# Side-chain replacements in a nanobody against Klebsiella CdiI

The starting design is a 126-residue nanobody that lays its CDR3 loop across strands and neighbouring loops of CdiI, a ribonuclease toxin immunity protein from Klebsiella.

Target sequence: MRELFGQPYDTTEENWVIKGYFDRMYSDGDFVRAIRLLVERNALNTDGAYCCFINNIENGSVEVEFAWGYPPSEEETVVVSEETCFEYLKLAAKKYIQRHPEDVCIVQGIISKLA

Starting design: DVQLVESGGGLVQAGGSLRVSCAASGRTFDIKTVGWFRQAPGKEREFVAAIQWIDGSTYYADSVKGRFTISRDSAKNTVYLQMNSLKPEDTAVYYCAAYPGFSIKGISRRGYYQYWGQGTQVTVSS

Residues are numbered sequentially along each chain, not by an antibody scheme. In CDR3, the backbones of Phe102 and Ser103 hydrogen-bond to target Glu65, and that of Ile104 to target Glu74. Binder Tyr99, Tyr112 and Gln114 gather around target Ile54. Outside CDR3, binder Lys32 rests on target Tyr50, and the binder's own Ile54 on target Tyr70 and Pro71. All structures and binding effects described here are computed, not measured.

## p.Tyr99Arg and p.Gln114Met

Both original residues touch target Ile54, while Tyr99 hydrogen-bonds to target Glu65 and Gln114 to target Asn55. Here is what arginine and methionine do: they sharply lower predicted affinity. No reliable binding mode emerges, and neither replacement can be blamed individually.

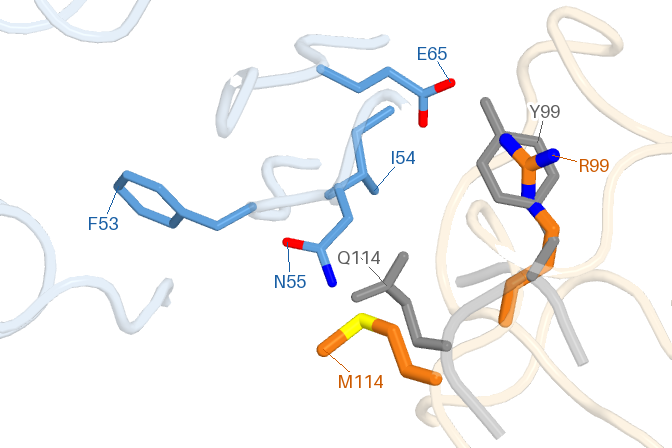
Replacements p.Tyr99Arg and p.Gln114Met, with old side chains gray and new ones orange, beside target Phe53, Ile54, Asn55 and Glu65 in blue. These views use one predicted model apiece and draw its polar contacts as dashes; only those that persist from model to model count as bonds in the text.

## p.Pro100Arg

Arginine replaces Pro100, which lies against target Cys52. Following this replacement, the modelled complex shows greatly impaired binding. The binder cannot be placed confidently, perhaps because proline helps shape this version of the loop.

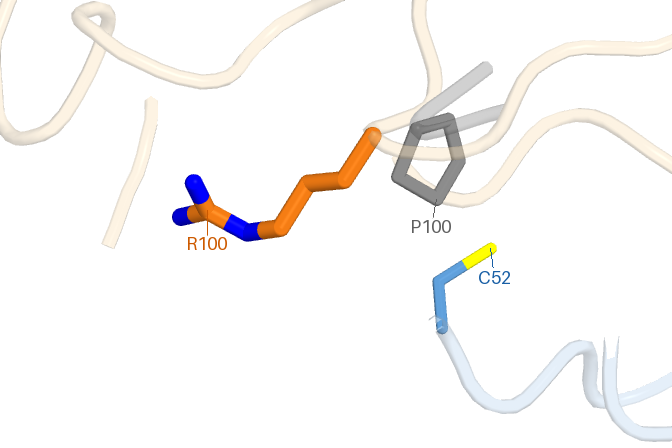
Replacement p.Pro100Arg beside target Cys52, with the variant superimposed on the earlier pose.

## p.Pro100Arg and p.Tyr112Phe

The same arginine is paired with phenylalanine in place of Tyr112, which touches target Ile54. The pair is expected to leave binding about unchanged, and the starting design is kept. The binder shifts: Phe112 meets target Cys52, while Arg100 finds no stable partner. Phenylalanine thus appears to offset the arginine's cost, possibly by permitting another pose.

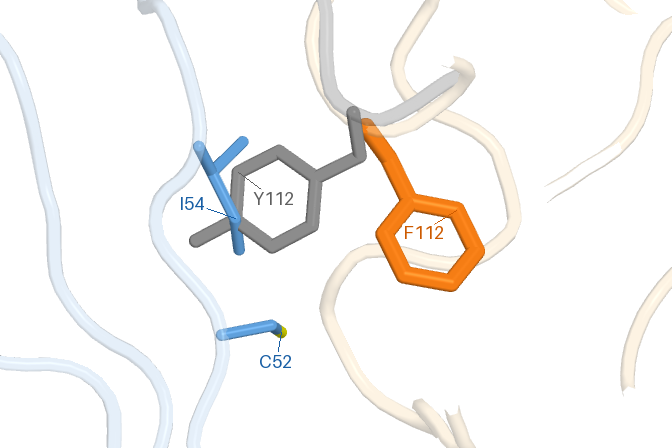
Replacement p.Tyr112Phe near target Cys52 and Ile54, with the old binder superimposed on the new pose.

## p.Gly101Leu and p.Gly106Leu

Two CDR3 glycines become leucines. Gly101 grazes target Cys52 and Glu65, and Gly106 has no lasting contact. The predicted effect is higher affinity, making this the best design so far. Leu101 packs against target Cys52, Ile54 and Glu65, whereas Leu106 only brushes target Val79. Leu101 plausibly covers strand surface that glycine leaves bare, although this variant cannot separate the two contributions.

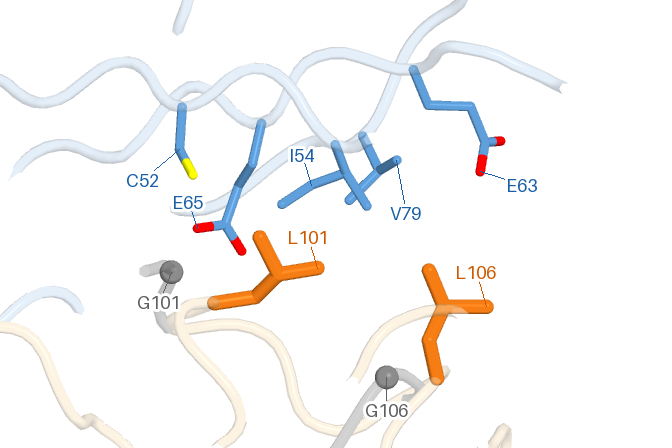
Replacements p.Gly101Leu and p.Gly106Leu with target Cys52, Ile54, Glu63, Glu65 and Val79.

## p.Lys105Leu and p.Tyr112Met

With both leucines carried forward, Lys105 skims target Glu74, and Tyr112 lies against target Ile54, Asn56 and Glu63, hydrogen-bonding to the last two. Following their replacement by leucine and methionine, computed binding is severely impaired. No dependable pose remains; losing either a positive charge near glutamate or a broad aromatic ring could be responsible.

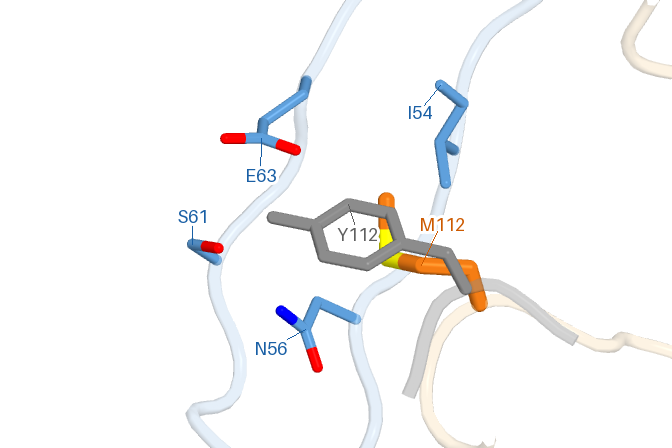
Replacement p.Tyr112Met with target Ile54, Asn56, Ser61 and Glu63.

## p.Phe102Ile and p.Leu106Val

Phe102 sits among target Tyr50, Ala67 and Pro72, while Leu106 lightly touches target Val79. Introducing isoleucine and valine is expected to weaken the complex greatly. The variant has no well-defined pose. Isoleucine may be a poor substitute for a flat ring against tyrosine and proline, but its effect is not isolated.

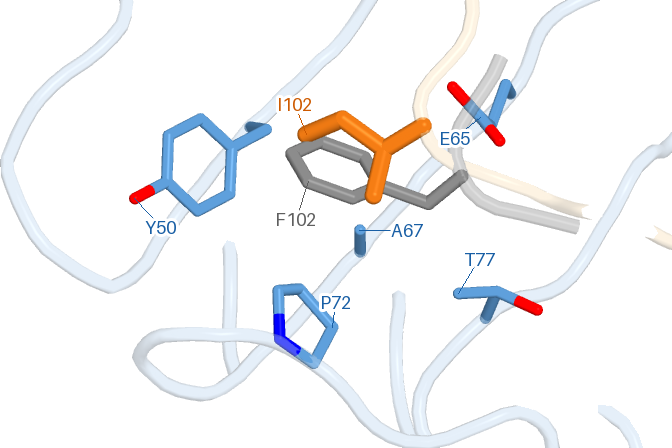
Replacement p.Phe102Ile among target Tyr50, Glu65, Ala67, Pro72 and Thr77.

## p.Gln52Lys and p.Tyr112Phe

In CDR2, Gln52, which has no stable target contact, becomes lysine. Tyr112, hydrogen-bonded to target Asn56 and Glu63, loses its hydroxyl. Together these replacements raise predicted affinity, and both are carried forward. Phe112 rests on target Ile54, Asn55, Asn56 and Glu63, suggesting that ring packing can suffice without those hydrogen bonds. Lys52 finds no steady partner, though its charge might complement the acidic surface; the credit cannot be divided.

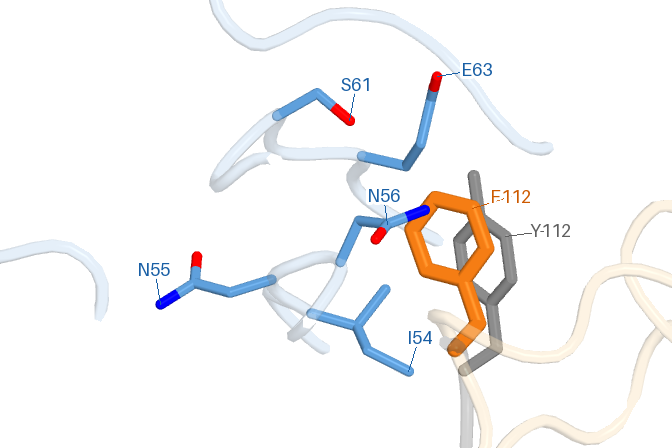
Replacement p.Tyr112Phe against target Ile54, Asn55, Asn56, Ser61 and Glu63.

## p.Tyr99Leu

In the best design so far, Tyr99 no longer holds a consistent target contact. Following its replacement by leucine, the modelled complex shows improved binding, and Leu99 is retained. It only grazes target Ile54, so the contacts do not explain the gain.

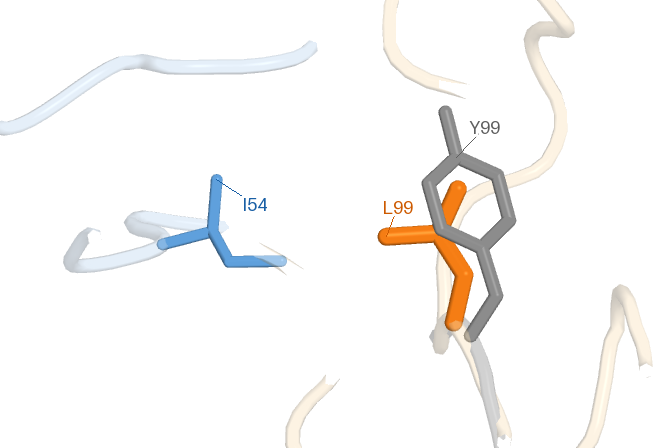
Replacement p.Tyr99Leu near target Ile54.

## p.Ser103Asn and p.Lys105Glu

Ser103 now hydrogen-bonds to target Glu74 and Thr77. Lys105 forms a salt bridge with target Glu74, bonds to Thr77 and touches Val79. Asparagine and glutamate at these positions are expected to weaken the complex substantially. Asn103 keeps bonds to target Glu65 and Thr77 but not Glu74, which Glu105 scarcely reaches. Charge repulsion and a disrupted polar network are both likely causes.

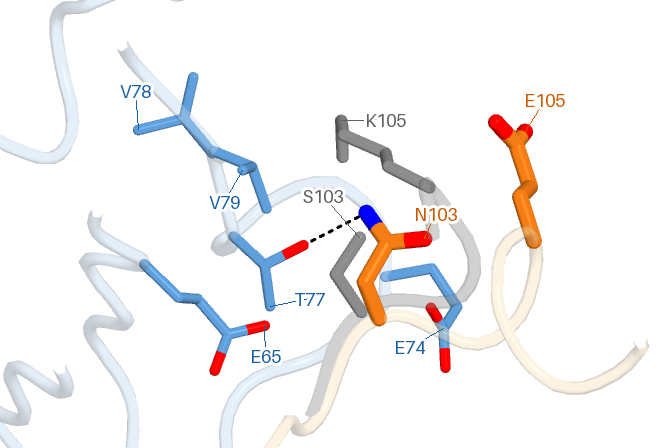
Replacements p.Ser103Asn and p.Lys105Glu with target Glu65, Glu74, Thr77, Val78 and Val79.

## p.Leu101Asn

Leu101, covering target Cys52, Ile54 and Glu65, becomes asparagine. Here is what this does to the binder: predicted affinity falls steeply. Asn101 gains a hydrogen bond to target Glu65 but loses Cys52, and binder Pro100 and Gln114 leave target Ile54. The new bond apparently cannot repay the lost nonpolar packing.

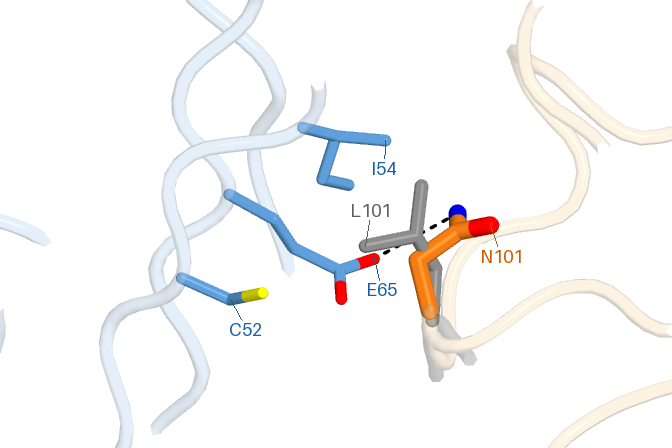
Replacement p.Leu101Asn with target Cys52, Ile54 and Glu65.

## p.Leu101Val

The same leucine, over the same three target residues, becomes valine. Following this replacement, computed binding is impaired, though less than with asparagine. Val101 retains target Ile54 and Glu65 but misses Cys52, suggesting that both hydrophobicity and reach matter.

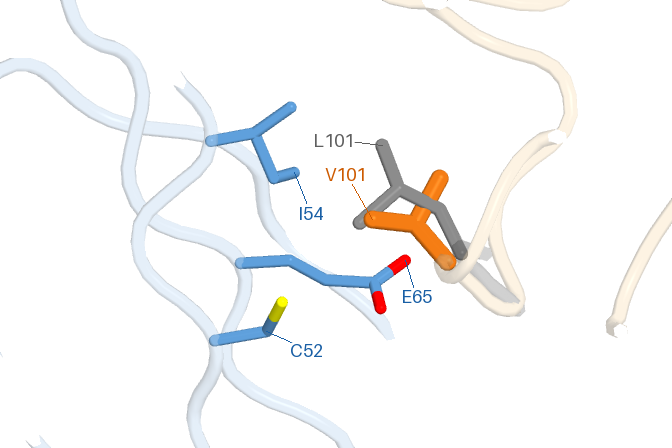
Replacement p.Leu101Val with target Cys52, Ile54 and Glu65.

## p.Leu101Gly and p.Phe112Tyr

Leu101 and Phe112, which both bear on target Ile54, return to their starting identities. This is expected to weaken the complex greatly. Gly101 makes only glancing contacts, and Tyr112 misses target Asn55 without recovering its earlier hydrogen bonds. Poorer packing at either site could contribute.

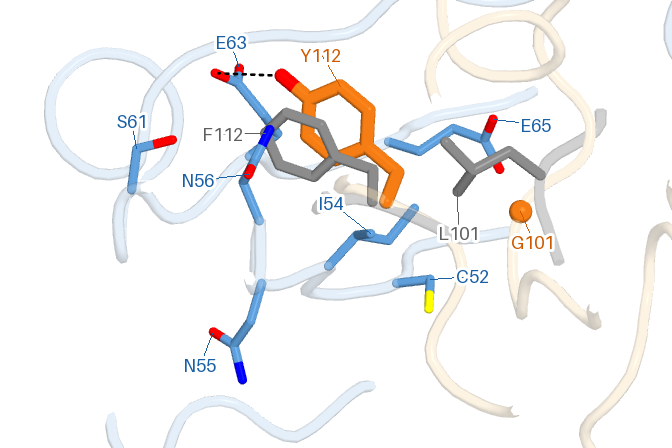
Replacements p.Leu101Gly and p.Phe112Tyr with target Cys52, Ile54, Asn55, Asn56, Glu63 and Glu65.

## p.Phe112Thr

Threonine replaces the ring spanning target Ile54, Asn55, Asn56 and Glu63. The predicted effect is lower affinity. Thr112 reaches only target Ile54, and a new salt bridge between binder Arg109 and target Glu63 seemingly fails to make up for the smaller footprint.

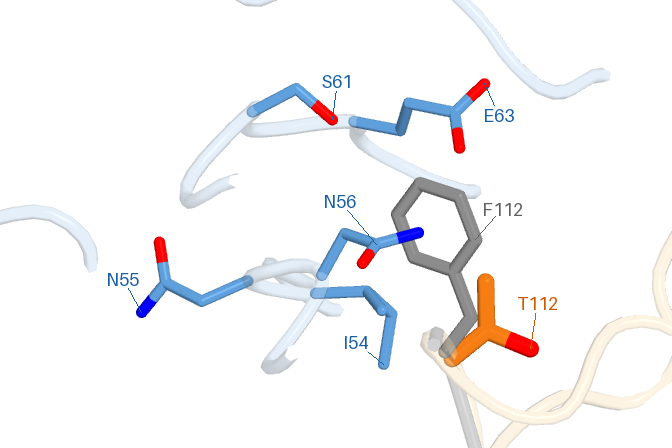
Replacement p.Phe112Thr with target Ile54, Asn55, Asn56, Ser61 and Glu63.

## p.Leu101Gly

Only Leu101 reverts here, removing the side chain over target Cys52, Ile54 and Glu65. Following this replacement, modelled binding is severely impaired. Gly101 merely brushes target Ile54 and Glu65, and binder Ser103 and Lys105 each lose a contact with target Thr77. This isolates the importance of Leu101, which probably also steadies the adjoining loop.

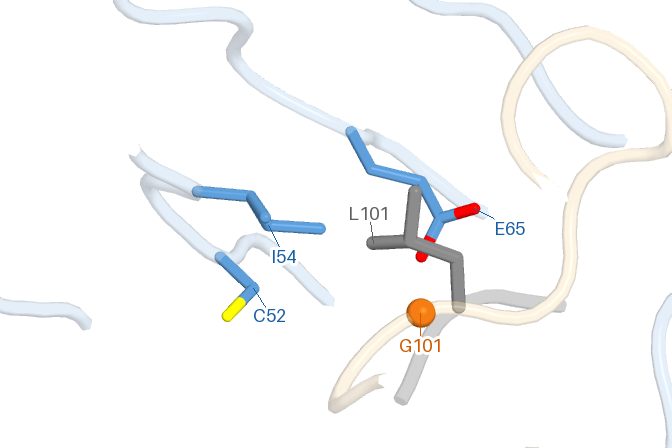
Replacement p.Leu101Gly with target Cys52, Ile54 and Glu65.

## p.Lys52Phe and p.Ile104Ser

Binder Lys52 now just reaches target Glu74, while Ile104 leans on that glutamate and bonds to it through its backbone. Phenylalanine and serine in their place are expected to weaken the complex. Phe52 has no stable contact, Ser104 trades packing for another hydrogen bond to target Glu74, and Ser103 loses its own. Either the lost charge or the altered contacts may account for the decline.

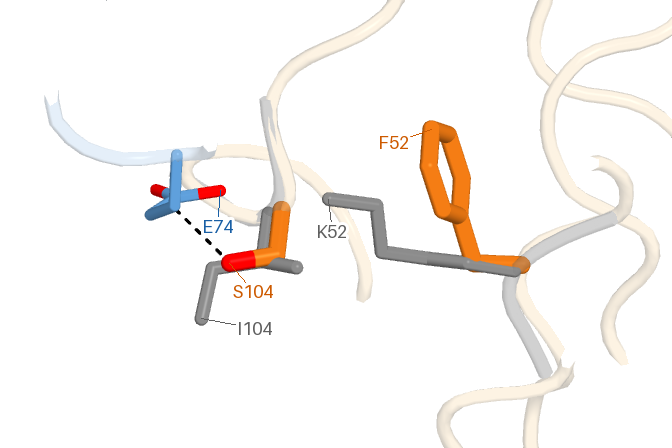
Replacements p.Lys52Phe and p.Ile104Ser near target Glu74.

## The final design and what the predictions favor

The best design overall carries p.Gln52Lys, p.Tyr99Leu, p.Gly101Leu, p.Gly106Leu and p.Tyr112Phe. It is predicted to bind far better than the starting design, through a confidently modelled interface.

Final sequence: DVQLVESGGGLVQAGGSLRVSCAASGRTFDIKTVGWFRQAPGKEREFVAAIKWIDGSTYYADSVKGRFTISRDSAKNTVYLQMNSLKPEDTAVYYCAALPLFSIKLISRRGFYQYWGQGTQVTVSS

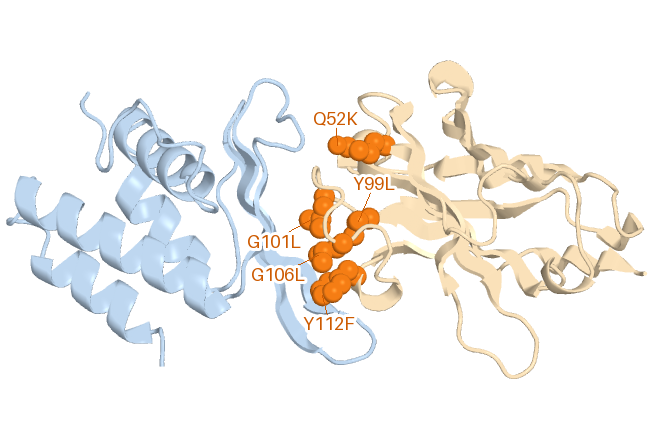
The final complex, with the target pale blue, the binder pale orange and side chains that differ from the start as orange spheres.

The predictions favor a CDR3 that covers the target's strands with sizeable nonpolar side chains. The clearest preferences are leucine at binder position 101, reaching target Cys52 and Ile54, and phenylalanine at 112, spanning target Ile54 to Asn56 and Glu63. Leucine is also preferred to tyrosine at 99, for unclear reasons.

Paired replacements give less direct support for an aromatic ring at 102 against target Tyr50 and Pro72, and for a small hydroxyl at 103, a nonpolar side chain at 104 and a positive charge at 105 around target Glu74. Binder Arg110 adds a salt bridge to target Glu58, though its contribution is untested.

The predictions disfavor small or polar residues at 101, threonine at 112, and arginine at 100 on its own. Negative charge near target Glu74 also appears unfavorable, as does giving up nonpolar packing for an extra hydrogen bond.